The binder covers a mostly helical face of the probable RNA polymerase sigma factor rfaY from Pirellulaceae, where hydrophobic side chains lie among charged ones. All structures and changes in binding described here are predictions, not measurements.

Target sequence: MNTNTPTAVLAAQWVRAQPAVAAFITSMIPDFHDAEEILQQTAVTATEKFAEYDSERPFIAWAIGLARIEALRFRQSRGRDRHVFDSEMLDLMAEAVEQEHKQAAEVRTALKTCLQKTSGRVRQVHELHYGKGMTPRAIAQHLATTENSIFVALHRARNVLRQCIGQQLSRNEA

Starting design, a 74-residue minibinder: MEDDEEFKFFADLAREAYRDFIRHARKRGMSEDEIELILSAFARIMERFREDPGSEYVIARLFDKIKEVVRRYR

The binder's first helix lies along target L111, Y130 and R158, its second crosses S27, F85 and M93, and its third runs past L92, A96 and V107. Each variant is made from the current lead and compared with it. Substitutions are always in the binder, and the residues they contact are the target's.

The first variant is F9M+Y57L+K65R. F9 sits among target L111, H126, Y130, R158 and L161, Y57 touches V107, I165 and L169, and K65 pairs with E95. Following these substitutions, predicted binding is greatly reduced. No reliable complex emerges, perhaps because two aromatic rings leave hydrophobic sites at once.

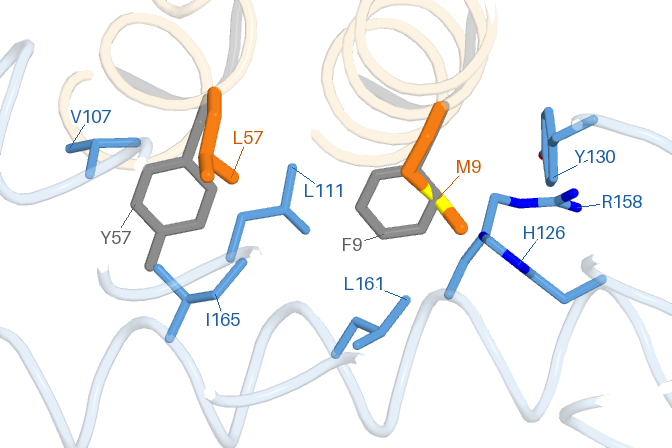
F9M and Y57L near target V107, L111, Y130 and I165, with old side chains gray, new ones orange and target residues blue. Dashes in these pictures mark polar contacts in a single prediction; the text counts only contacts that most of the models share.

E5M+F9E+K65M alters the same F9 and K65, along with E5, which rests against Y130 and G131. Predicted binding moves sharply downward. The binder cannot be placed with confidence, and burying a carboxylate between target leucines is a likely cause.

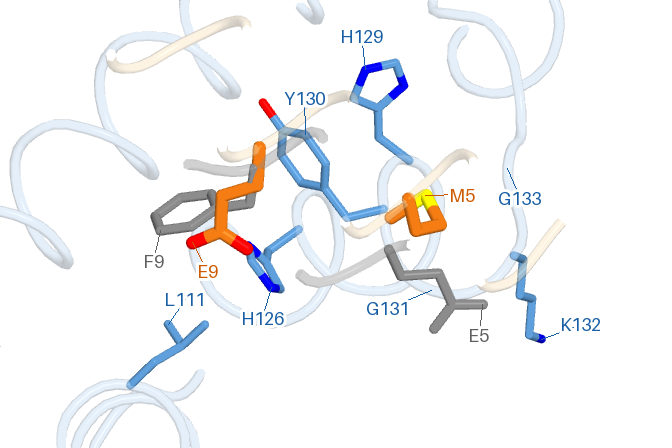
F9E and E5M laid onto the earlier design's pose, near target L111, H126, Y130 and G131.

In F10R+E34L+A41I, the old F10 contacts V107 and L111, E34 grazes V84, and A41 faces F85 and M93. Modelled binding is much diminished. The pose is again uncertain. Arginine may suit the hydrophobic patch poorly, or isoleucine may crowd a space that fits alanine.

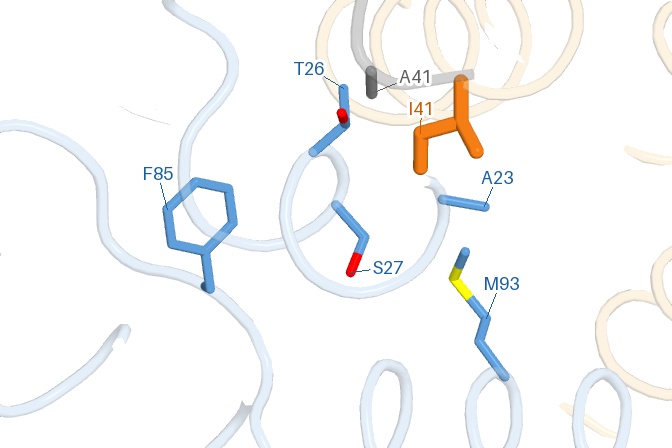
A41I near target S27, F85 and M93.

F9L+A17Q+R61K changes F9 in its pocket, A17, which has no lasting contact, and R61, which brushes Q103. The complex is expected to form about as readily, so the variant is not kept. L9 retains L111, H126, Y130 and L161, while Q17 just reaches R162 and K61 has no regular partner. A branched hydrophobic side chain can apparently stand in for the ring.

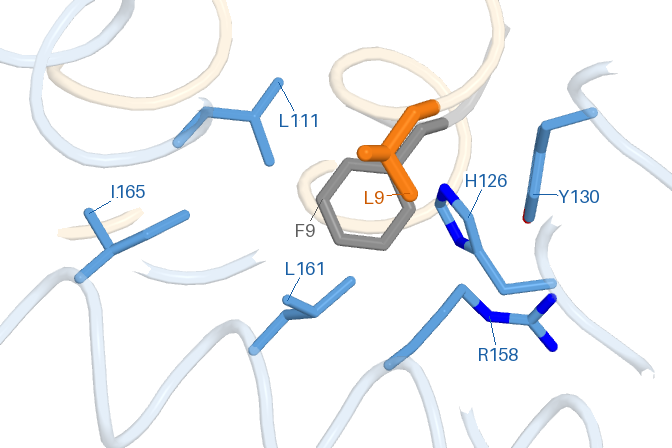
F9L among target L111, H126, Y130 and L161.

With K8Y+L37F+V69K, the residues replaced lie against Y130, the V84 and F85 loop, and L92, respectively. The model expects essentially unaltered binding, and the starting design stays. Y8 still meets Y130, F37 shifts to M28, and K69 only skims E88 and L92. The added rings seem merely to preserve or exchange contacts.

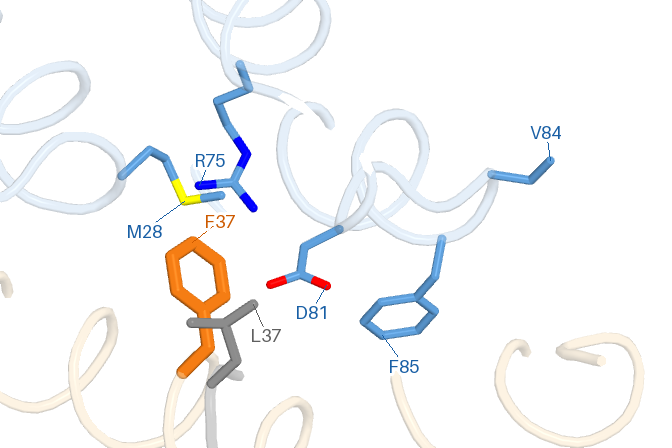
L37F near target M28, V84 and F85.

Next is E5Q+I45L+P53I. E5 touches Y130 and G131, I45 lies on S27 and V97, and P53 meets R108. The substitutions make for a far better predicted binder, which becomes the current lead. Q5 hydrogen-bonds to the G131 backbone, L45 adds M93, and I53 adds A104 and V107. An amide can donate a hydrogen bond where a carboxylate cannot, and the aliphatic side chains cover more hydrophobic surface. Any of these could contribute.

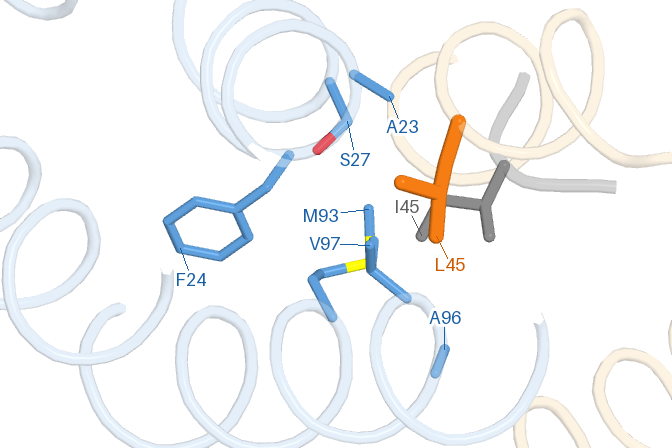
I45L near target S27, M93 and V97.

E6M+A14Y+R50S replaces E6, salt-bridged to R108 and K112, A14, which has no stable partner, and R50, which pairs with E100 and hydrogen-bonds to the backbone of E100 and K102. Predicted binding is reduced. M6 lies against R108, L111 and K112, S50 retains only a hydrogen bond to E100, and Y14 finds no target contact. Lost charge pairs or a poorly accommodated tyrosine could be responsible.

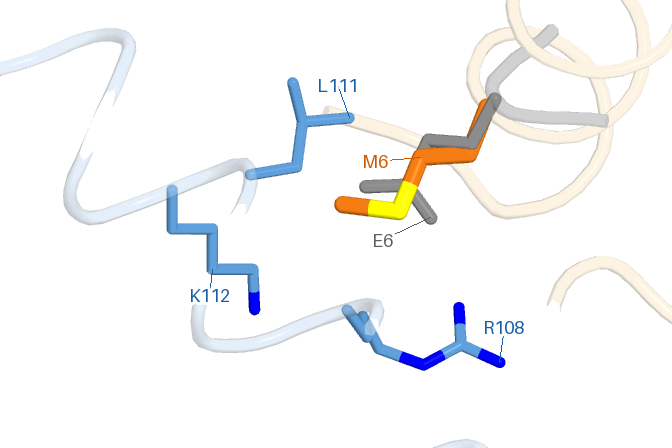
E6M beside target R108, L111 and K112.

E6M+F42V+V58I pairs the same change at E6 with changes to F42, on M93, and V58, on A96 and Q99. Computed binding moves upward, and this becomes the current lead. M6 again gains L111, V42 and I58 keep their partners, and binder F49 adds V97. Methionine may suit L111 and the aliphatic stems of R108 and K112. Its presence in both variants suggests that the previous loss came from A14Y or R50S.

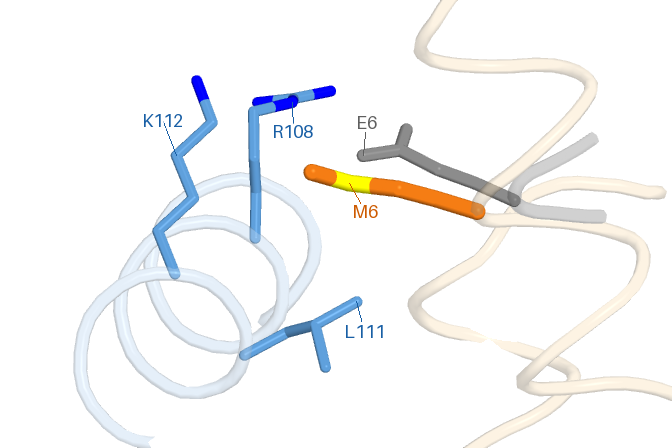
E6M with target R108, L111 and K112.

In D12A+S55L+Y73W, the old D12 hydrogen-bonds to Y130, S55 hydrogen-bonds to E100, and Y73 rests on V84 and F85. Predicted binding is strongly diminished. A12 and L55 touch the same partners without those bonds, and binder Q5 loses its bond to G131. W73 meets H83, V84 and M89. The extra hydrophobic surface probably fails to repay the lost polar contacts.

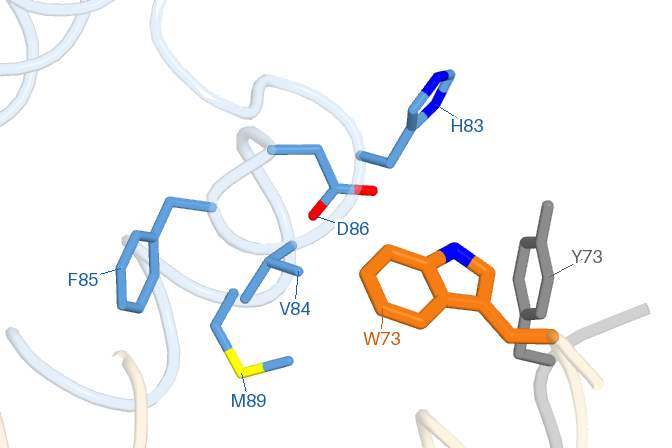
Y73W near target H83, V84, F85 and M89.

K8R+L37E+R61E changes K8, against Y130, L37, by now without a regular contact, and R61, bonded to E95 and Q99. The complex is expected to form more readily, and the variant becomes the current lead. R8 hydrogen-bonds to the Y130 backbone, E37 forms salt bridges with R75 and R80 and a hydrogen bond with H83, and E61 pairs with R162. Acids plausibly suit these basic patches, which F37 and K61 did not engage, though no substitution is tested alone.

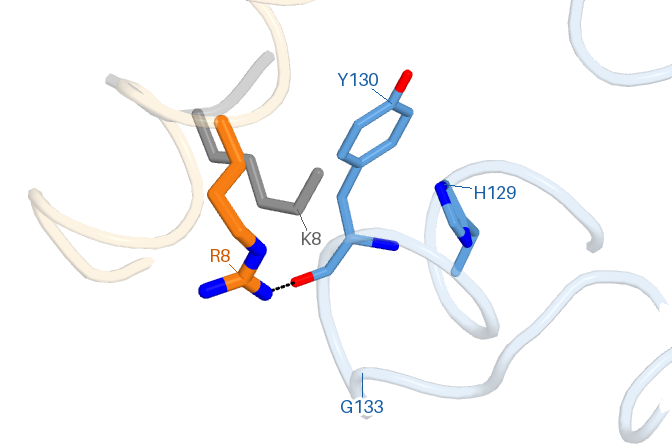
K8R near target H129, Y130 and G133.

F9Q+F49H+D64N alters the pocket-filling F9, together with F49, on A96, V97 and E100, and D64, paired with R162. The model expects greatly diminished binding. It settles on no dependable arrangement, possibly because two hydrophobic contacts turn polar as a salt bridge is removed.

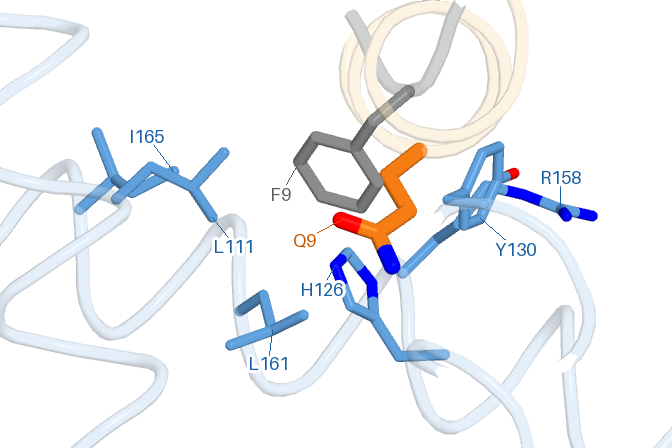
F9Q laid onto the earlier design's pose, among target L111, H126, Y130 and L161.

In E51P+V69I+R72M, the old E51 has no lasting target contact, V69 touches F85 and E88, and R72 pairs with E88. The result is a much worse predicted binder. The pose moves: P51 meets target A61 and G65, I69 meets M89, L92 and M93, and M72 has no partner. Bonds to target Y130, R75 and T26 disappear. Proline may distort the binder's loop, though the lost E88 pairing could also matter.

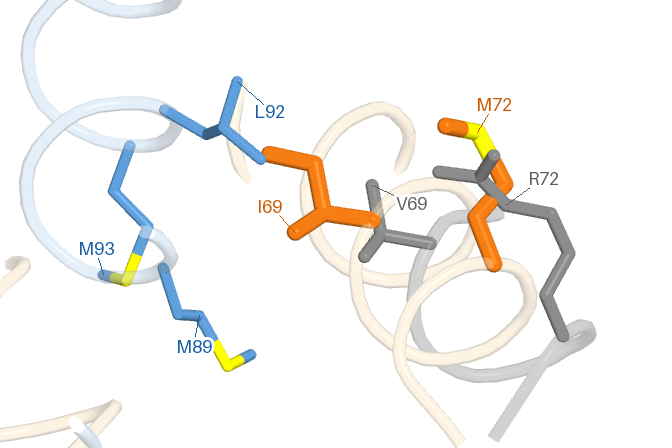
V69I and R72M near target M89, L92 and M93, with the old binder laid onto the new pose.

L13V+V69L+Y73R changes L13, against R158 and R162, V69, against F85 and E88, and Y73, against V84. Predicted binding is largely unaltered, and the current lead stays. V13 keeps both arginines, L69 touches E88, M89 and L92, and R73 forms salt bridges with D86 and E88. Contacts lost by binder L45 and I66 may offset these gains.

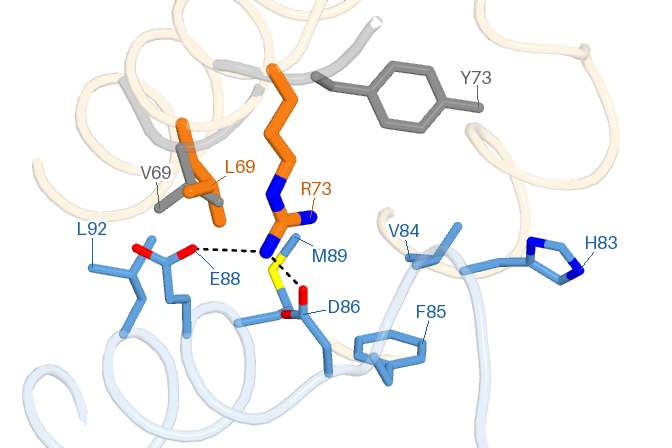
Y73R and V69L near target D86, E88, M89 and L92.

F10L+R48A+R50S shortens F10, on V107, L111 and I165, R48, on A23, and R50, whose backbone bonds to E100. Computed binding shows no clear direction, and the variant is not kept. L10 holds V107 and L111, A48 still touches A23, and S50 bonds to E100. The smaller residues seem to preserve enough contact, which makes A14Y the likelier culprit in E6M+A14Y+R50S.

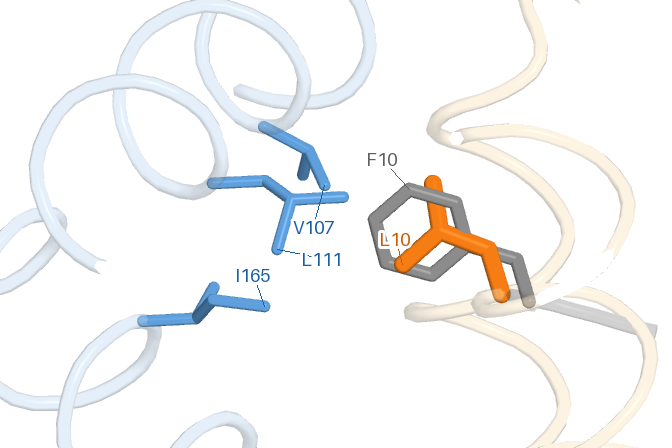
F10L near target V107, L111 and I165.

In L13M+F49Y+Y73H, the old L13 contacts R158 and R162, F49 covers A96, V97 and E100, and Y73 touches V84. Modelled binding is diminished. M13 loses R158, H73 hydrogen-bonds to E88, and Y49 leaves A96 and V97 for A23 and a hydrogen bond with H101. The hydroxyl may draw the ring off its hydrophobic seat.

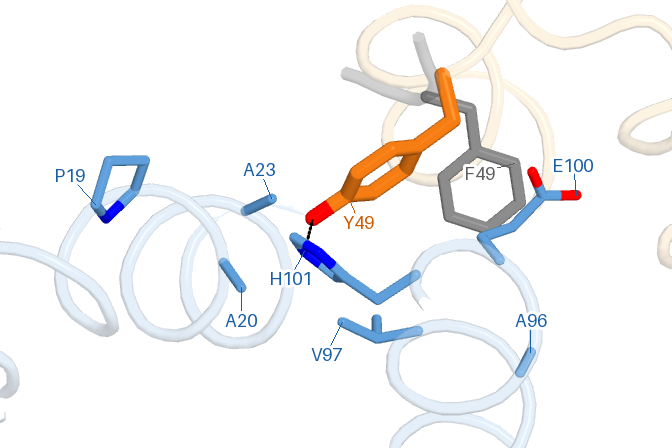
F49Y near target A23, A96, V97, E100 and H101.

The best design overall combines E5Q+I45L+P53I, E6M+F42V+V58I and K8R+L37E+R61E. Its interface is modelled with confidence, and it is predicted to bind far better than the starting design.

Final design: MEDDQMFRFFADLAREAYRDFIRHARKRGMSEDEIEEILSAVARLMERFREDIGSEYIIAELFDKIKEVVRRYR

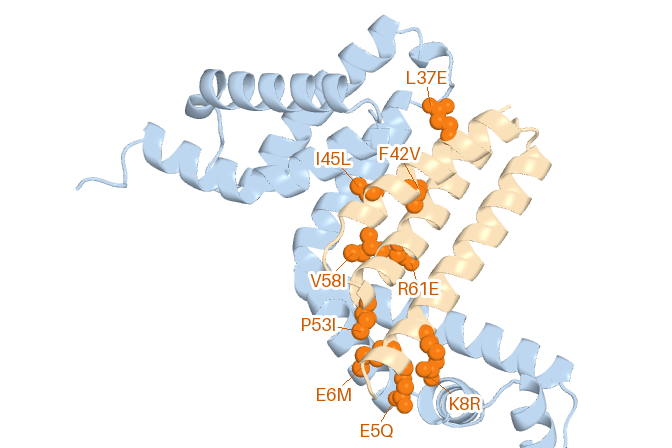
The whole final complex, with the target pale blue, the binder pale orange and side chains that differ from the start as orange spheres.

The predictions favor a hydrophobic center with matched polar edges, although substitutions made in groups leave individual roles inferred. Binder positions 9 and 10 suit phenylalanine or leucine against target L111 and its neighbors. M6 and Y57 extend that cover, while L45, F49 and I58 cover the stretch from M93 to V97, and I53 rests against R108. Around them, the favored design has hydrogen bonds from binder Q5, R8 and D12 to target Y130 and G131, an acid at 37 for R75 and R80, acids at 61 and 64 for R162, and a base at 72 for E88. The predictions argue against charged or polar side chains at 9, 10 and 49, and against trading the hydrogen bonds at 12 and 55 for hydrophobic contact. They also advise caution with bulk at 14 and 41 and proline at 51.